Side-chain swaps in an antibody Fv modelled against a phage protein

The target, a phage protein or one domain of it: MTNFYALFKFKRTGTNFICTHVCYDKEQCEIMGETHERKWTDREFVQVIEARSYKHAEEIAIKNGWISPRKIDM

The starting Fv, heavy chain (HC) and light chain (LC): VH: QVQLVQSGAEVKKPGASVKVSCKVSGYSITDHITHWVRQAPGKGLEWMGGFNRFYGEPIYAQKFQGRVTMTEDTSTDTAYMELSSLRSEDTAVYYCATSEGEHSPRIPFVPWGQGTLVTVSS VL: QSVVTQPPSVSAAPGQKVTISCSGSSSNVEDSWVSWYQQLPGTAPKLLIYDENERLSGIPDRFSGSKSGTSATLGITGLQTGDEADYYCGTFDESTQLLVFGGGTKLTVL

Computed backbone of the complex, before any changes:
């Protein structure tokens, strides 16, 4: 079973993030991404990521250099 | 360096509401996601919800939907959790905690506030 | 009742080791992040381990974490009386889109 996740970019910083809202259909994910881009002026819809989970989508995005690996620093 | 300081203990009657505050210092509240977790006496941790900046609104655990409101005041770096229609089983310590991820809610939770005891008794 | 299961209690003598399991599903353990928290009596929880096996800065290396399939494990070696606490795992459940804590494990050091 595979899912679809939307990648966004904040316009001010150019940093990317993956929306946690899971989509079960690629076309619906594209519609969700485009709808949010029209509603929220601070972000740009980039693309859909096909993955089995949100964590897997993050792994794909990190491998492709779209987002940075996280490290907790206190 | 980062600290979460919560408001003091409260005693409430059934049917009332309580609003707990969580003041953040050492960073801007907008740089993290604030979550609320409660713990009834002798029981485990229970996630209540967290503010989600992607949607500009909080996400609540289903158990609390309709009774909880989570808000933030960015001018004072303070988060609030309000729980209405209180019952005796709402007696618990209420914690705020943060997670990294101004973009979406995630684990882990670090740091945590000191906790606020809310006692609901008639 | 949590959708993620921990043993209610574990015990061992000072100097020994214990493990605490966090058992769930593909949606909340296998394909998600697992973190571990220590709660000393009368205190707030504190993060020990995140992302299954990453120790937070300042946490002794006798605390470790791992994950295999739908089960994650917190390991504690060289037990001290000060380790006596409740331990919780925390996860993100992909199927519900909610954050979840395990039911907690009371560690007794005798």
């Amino acid at each position: 079973m595979t899912n679809f996740y939307a990648l966004f970019k904040f316009k001010r910083t150019g940093t990317n993030f993956i929306c946690t809202h899971v989509c079960y259909d690629k076309e619906q994910c594209e519609i969700m991404g485009e709808t949010h881009e029209r509603k929220w002026t601070d972000r740009e819809f980039v693309q859909v990521i096909e993955a089995r989970s949100y964590k897997h989508a993050e792994e794909i995005a990190i491998k492709n250099g779209w987002i940075s690996p996280r490290k907790i620093d206190m | 360096q980062v600290q979460l300081v919560q408001s003091g203990a409260e005693v409430k009657k059934p049917g009332a509401s309580v609003k707990v505050s969580c003041k953040v210092s050492g960073y801007s509240i907008t740089d993290h996601i604030t979550h609320w977790v409660r713990q009834a006496p002798g029981k485990g941790l229970e996630w209540m919800g967290g503010f989600n900046r992607f949607y500009g609104e909080p996400i609540y655990a289903q158990k609390f939907q309709g009774r909880v409101t989570m808000t933030e005041d960015t001018s004072t770096d303070t988060a609030y959790m309000e729980l209405s229609s209180l019952r005796s089983e709402d007696t618990a310590v209420y914690y705020c905690a943060t997670s990294e991820g101004e973009h979406s809610p995630r684990i882990p939770f670090v740091p945590w506030g000191q906790g606020t005891l809310v006692t609901v008794s008639s | 009742q949590s959708v993620v299961t921990q043993p209610p209690s574990v015990s061992a003598a000072p100097g020994q080791k214990v493990t605490i399991s966090c058992s769930g599903s593909s949606s909340n353990v296998e394909d998600s992040w697992v973190s571990w928290y220590q709660q000393l009596p009368g205190t707030a929880p504190k993060l020990l381990i995140y992302d299954e096996n990453e120790r937070l800065s300042g946490i002794p290396d006798r605390f470790s974490g791992s994950k295999s399939g739908t089960s994650a494990t917190l390991g504690i070696t060289g037990l001290q009386t000060g380790d006596e606490a409740d331990y919780y795992c925390g996860t993100f459940d992909e199927s519900t889109q909610l954050l979840v804590f395990g039911g907690g494990t009371k560690l007794t050091v005798l």

Each chain is numbered sequentially, and residues without an HC or LC label belong to the target. The site includes an aromatic patch (F8, F10, F17, H36, W40), a polar stretch (Y5, S53, Y54, K55, E58) and the C-terminal tail (R70, I72, M74). All structures here are computed rather than measured, so every effect on binding is a prediction.

The first variant swaps S to V at HC position 104 and G for S at LC position 32, leaving predicted binding about the same. Valine rests against T20, which serine only grazes, while the backbone hydrogen bond from LC 32 to K55 disappears. These small changes may offset each other, and neither is kept.

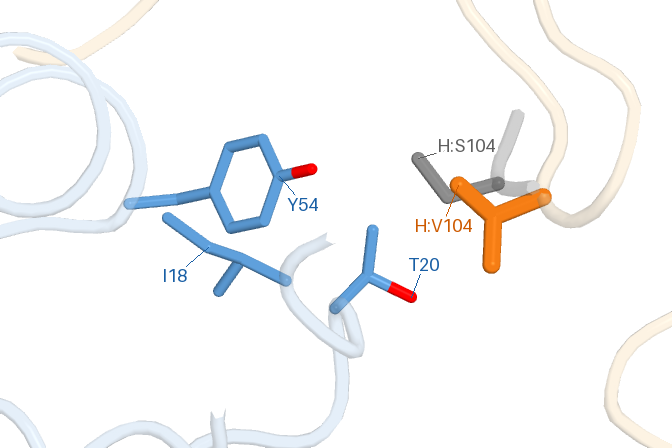
S to V at HC 104 near T20 and Y54, with the old side chain gray, the new one orange and target residues blue. In every panel, a dashed line is a polar contact in that particular model; only those that persist from model to model count as bonds in the text.

Swapping P to G at HC position 111, with Y to W at 50, D to N at 51 and E to L at 94 in the LC, is predicted to weaken binding greatly. The variant cannot be placed reliably. The original residues touch M74, hold I72, pair with R70 and hydrogen-bond to Y5 and the Y54 backbone, respectively, so several losses could be responsible.

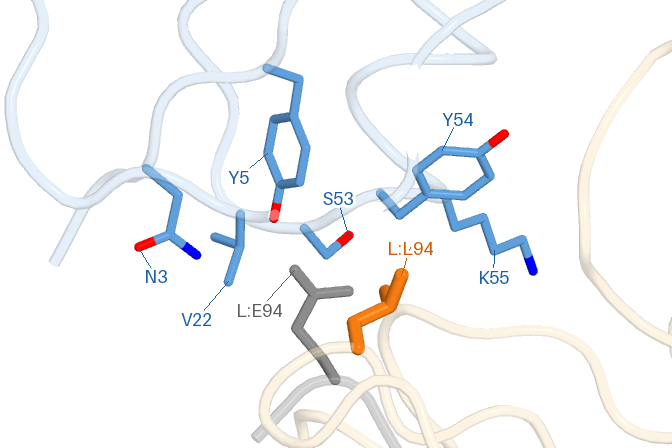
E to L at LC 94 near Y5, S53 and Y54, laid onto the earlier design's pose.

With H to F at HC position 103 and W to Y at LC position 33, the Fv is about as likely to bind, by the model. Phenylalanine gives up the histidine's contacts with F10 and F17. Tyrosine still lies against Y54 and K55, and its hydroxyl bonds to E58, perhaps compensating.

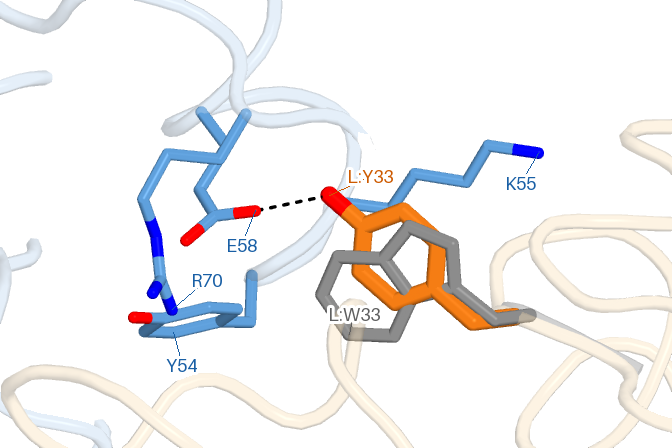
W to Y at LC 33 beside Y54, K55 and E58.

P to Y at HC position 108 and S to E at LC position 32 together weaken predicted binding. No dependable pose emerges. The proline originally sits against I72 and the serine's backbone bonds to K55; either position may lack room for a larger residue.

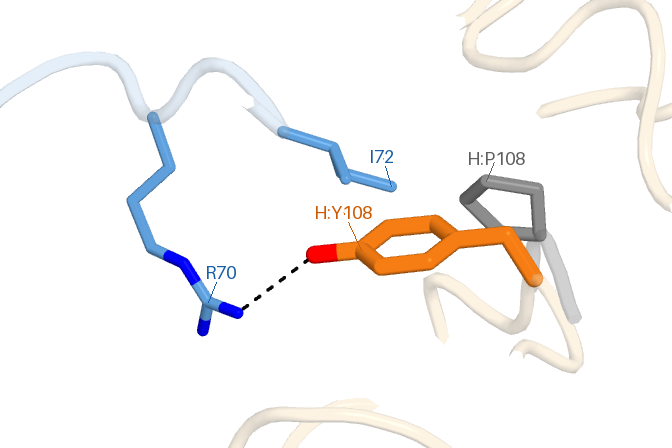
P to Y at HC 108 near R70 and I72.

Pairing H to F at HC position 103 with E to L at LC position 94 makes binding far less likely in the model, again without a trustworthy pose. Because the HC swap is tolerated earlier, suspicion falls on leucine, which cannot reproduce the glutamate's hydrogen bonds to Y5 and the Y54 backbone.

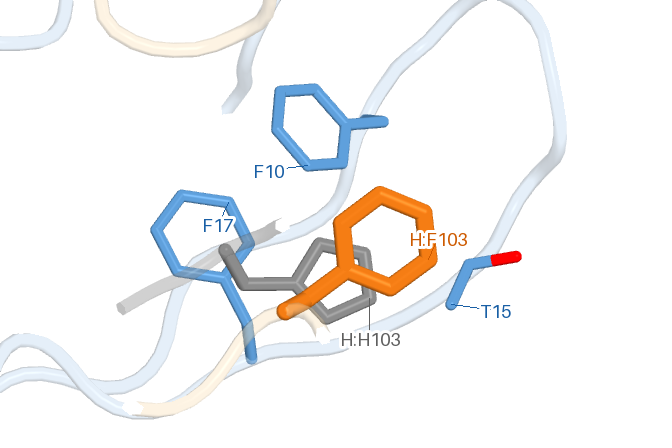
H to F at HC 103 near F10, T15 and F17.

The next variant swaps Y to F at position 55, G to T at 56 and S to N at 104 in the HC, plus Q to P at LC 97, with no clear change in predicted binding. Phenylalanine loses the hydrogen bond to H21 but keeps its ring against H21 and H36, and proline lets go of V22. In return, threonine reaches W40 and asparagine bonds to Y54.

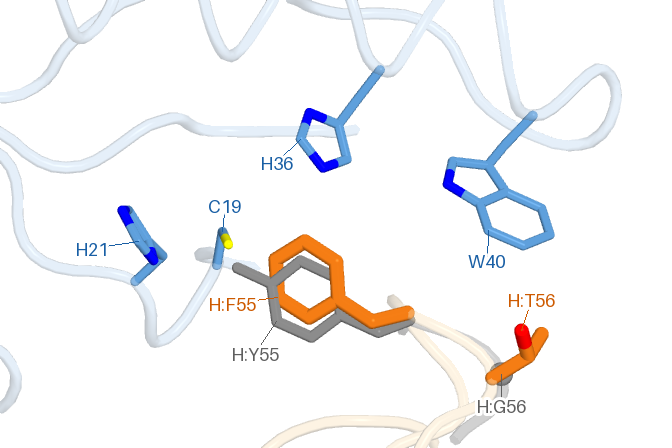
Y to F at HC 55 and G to T at HC 56 near H21, H36 and W40.

E to Y at position 102 and H to I at 103, both in the HC, are predicted to strengthen binding. The glutamate has no lasting contact, whereas tyrosine meets F10; isoleucine retains the histidine's contact with F17. An aromatic ring plausibly suits this patch better than a carboxylate, though the swaps are not tested apart. Both carry forward into the best design so far.

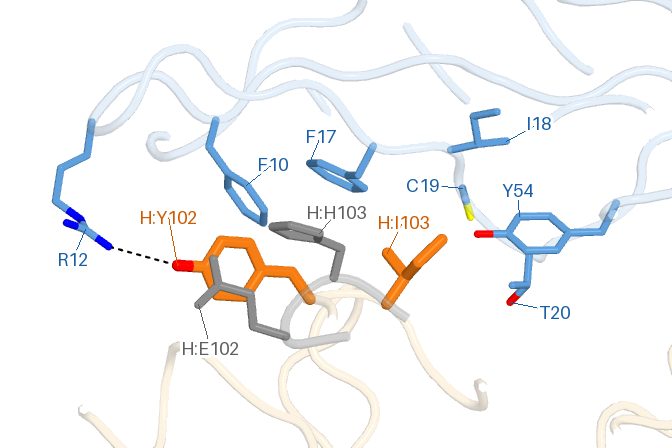
E to Y at HC 102 and H to I at HC 103 near F10 and F17.

On that background, the HC swaps G to Q at position 56, I to H at 103, P to F at 105 and I to G at 107 make binding more likely, by the model. Glutamine reaches W40, and the restored histidine stays against F17. Position 105 has no steady contact before or after, and glycine keeps the backbone bond to R70. HC S104 now also bonds to R70, perhaps because the loop settles differently. No single swap can take the credit, and this variant becomes the best design so far.

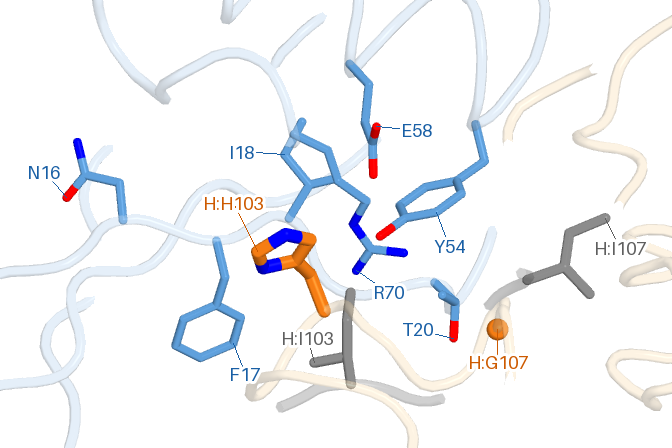
I to H at HC 103 and I to G at HC 107 near F17, Y54 and R70.

Predicted binding weakens with Q to D at HC position 56 and L to A at LC position 99. The shorter aspartate loses W40, and the bonds from HC Y102 to D42 and HC S104 to R70 also go. LC 99 makes no steady contact in either form, so the aspartate is the likelier cause.

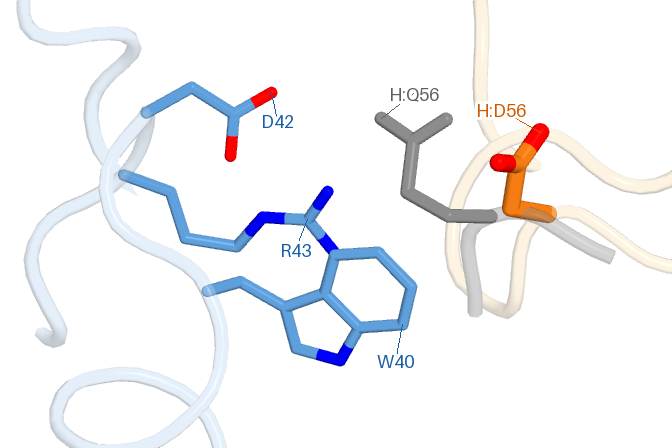
Q to D at HC 56 near W40, D42 and R43.

S to P at HC position 104, together with D to Y at LC position 31, leaves the Fv much less likely to bind in the model. Proline touches T20 but has no hydroxyl for R70, and may constrain the loop. Tyrosine leans on R52, where aspartate lay against S53. Further away, HC F54 loses M32 and its side-chain contact with R43, and HC D31 loses its salt bridge to R12, suggesting a wider shift.

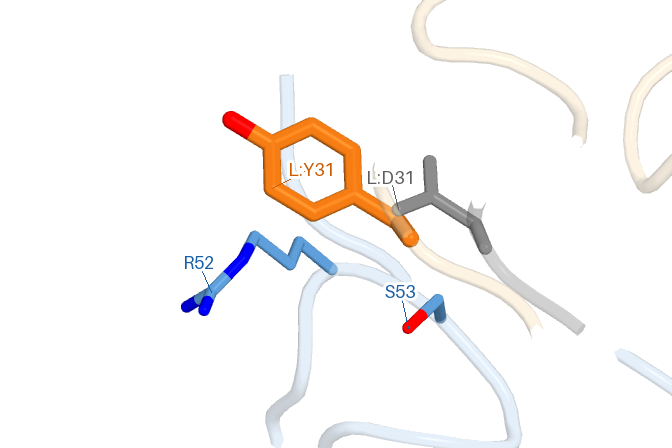
D to Y at LC 31 beside R52 and S53.

Swapping F to L at HC position 109 and L to A at LC position 99 has little effect on predicted binding. Neither position holds the target before or after, although polar contacts around E58 and R70 rearrange. This tolerance of the alanine strengthens the case against aspartate at HC 56.

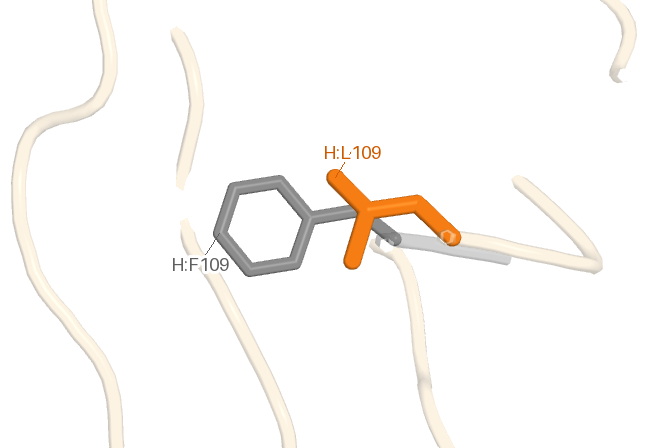
F to L at HC 109, with no target residue close enough to draw.

Combining S to V at HC position 104 with W to Y at LC position 33 also leaves modelled binding roughly level. Valine trades the R70 bond for contact with T20, so that bond seems dispensable. Tyrosine covers the same residues as tryptophan and again bonds to E58.

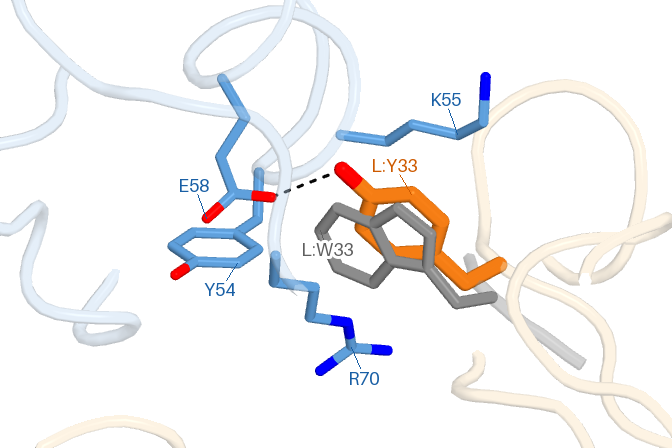
W to Y at LC 33 beside Y54, K55 and E58.

In the HC, Q to E at position 56 and H to F at 103, joined by D to L at 31 and S to T at 32 in the LC, are predicted to weaken binding sharply. Glutamate still touches W40 but brings a negative charge close to D42, which loses its bond to HC Y102. Phenylalanine contacts F17 and R43, and both LC positions make backbone bonds to the target. Repulsion is a plausible contributor, though not an isolated one.

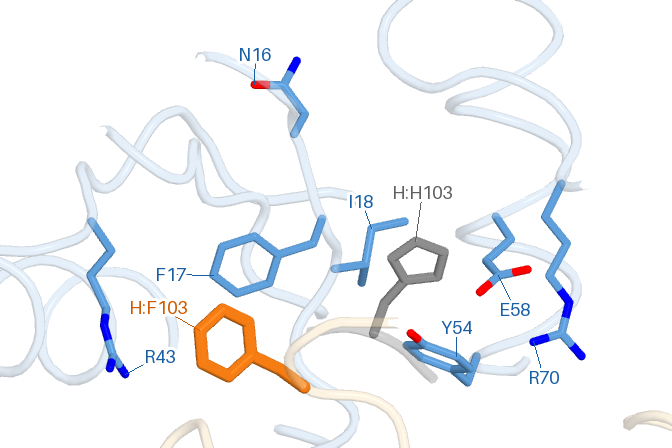
H to F at HC 103 near F17 and R43.

F to S at position 54, Y to V at 102 and P to Y at 111 in the HC, with D to E at LC 31, make binding far less likely, by the model. The phenylalanine nestles among F8, F17, C19, M32, H36 and R43; serine offers only hydrogen bonds to T20 and H36. Valine keeps F10 but loses F17 and D42. The new tyrosine's contact with M74 and the glutamate's salt bridge to R52 apparently cannot replace the lost aromatic packing.

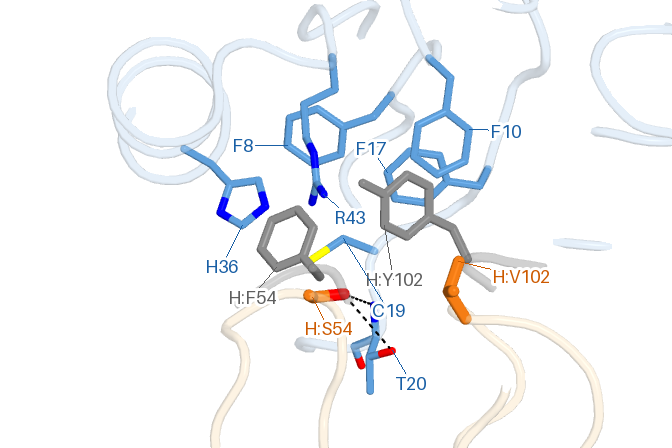
F to S at HC 54 and Y to V at HC 102 near F8, F10, F17 and H36.

L to V at position 56 and E to Y at 94, both in the LC, bring a large drop in predicted binding. Valine keeps I72 and adds M74, whereas tyrosine retains only S53, losing the hydrogen bonds to Y5 and Y54. As with leucine at 94, the missing carboxylate is the probable cause.

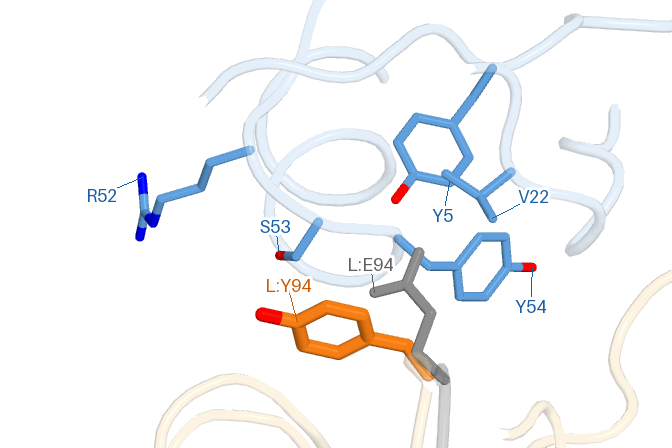
E to Y at LC 94 near Y5, S53 and Y54.

The best design overall carries the HC swaps G to Q at position 56, E to Y at 102, P to F at 105 and I to G at 107. It is predicted to bind much more strongly than the start, with moderate confidence in the modelled interface.

Its sequence is: VH: QVQLVQSGAEVKKPGASVKVSCKVSGYSITDHITHWVRQAPGKGLEWMGGFNRFYQEPIYAQKFQGRVTMTEDTSTDTAYMELSSLRSEDTAVYYCATSEGYHSFRGPFVPWGQGTLVTVSS VL: QSVVTQPPSVSAAPGQKVTISCSGSSSNVEDSWVSWYQQLPGTAPKLLIYDENERLSGIPDRFSGSKSGTSATLGITGLQTGDEADYYCGTFDESTQLLVFGGGTKLTVL

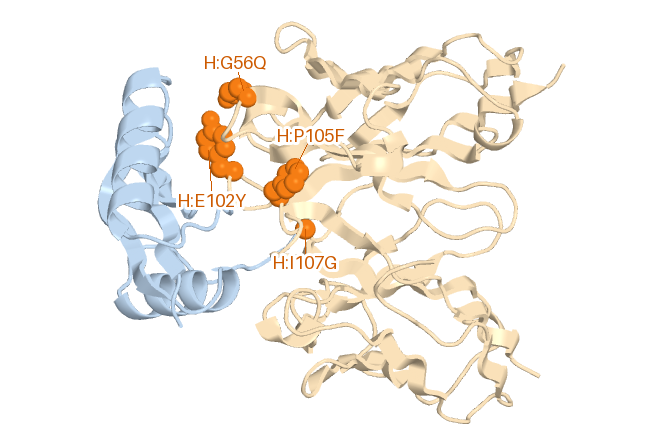
The final complex, with the target pale blue, the binder pale orange and side chains that differ from the start as orange spheres.

For this target, the predictions favor aromatic rings at HC 54 and 102 against the patch around F17, a neutral side chain reaching W40 from HC 56, and glutamate at LC 94 bonding to Y5 and Y54. Tryptophan or tyrosine suits LC 33, while HC P108 and LC Y50 cover I72. HC 103 and 104 accept some variety. The predictions disfavor acids at HC 56, near D42, and leucine or tyrosine at LC 94. Replacing LC D31 or enlarging HC 108 also warrants caution, although all of these swaps are seen only in combination with others.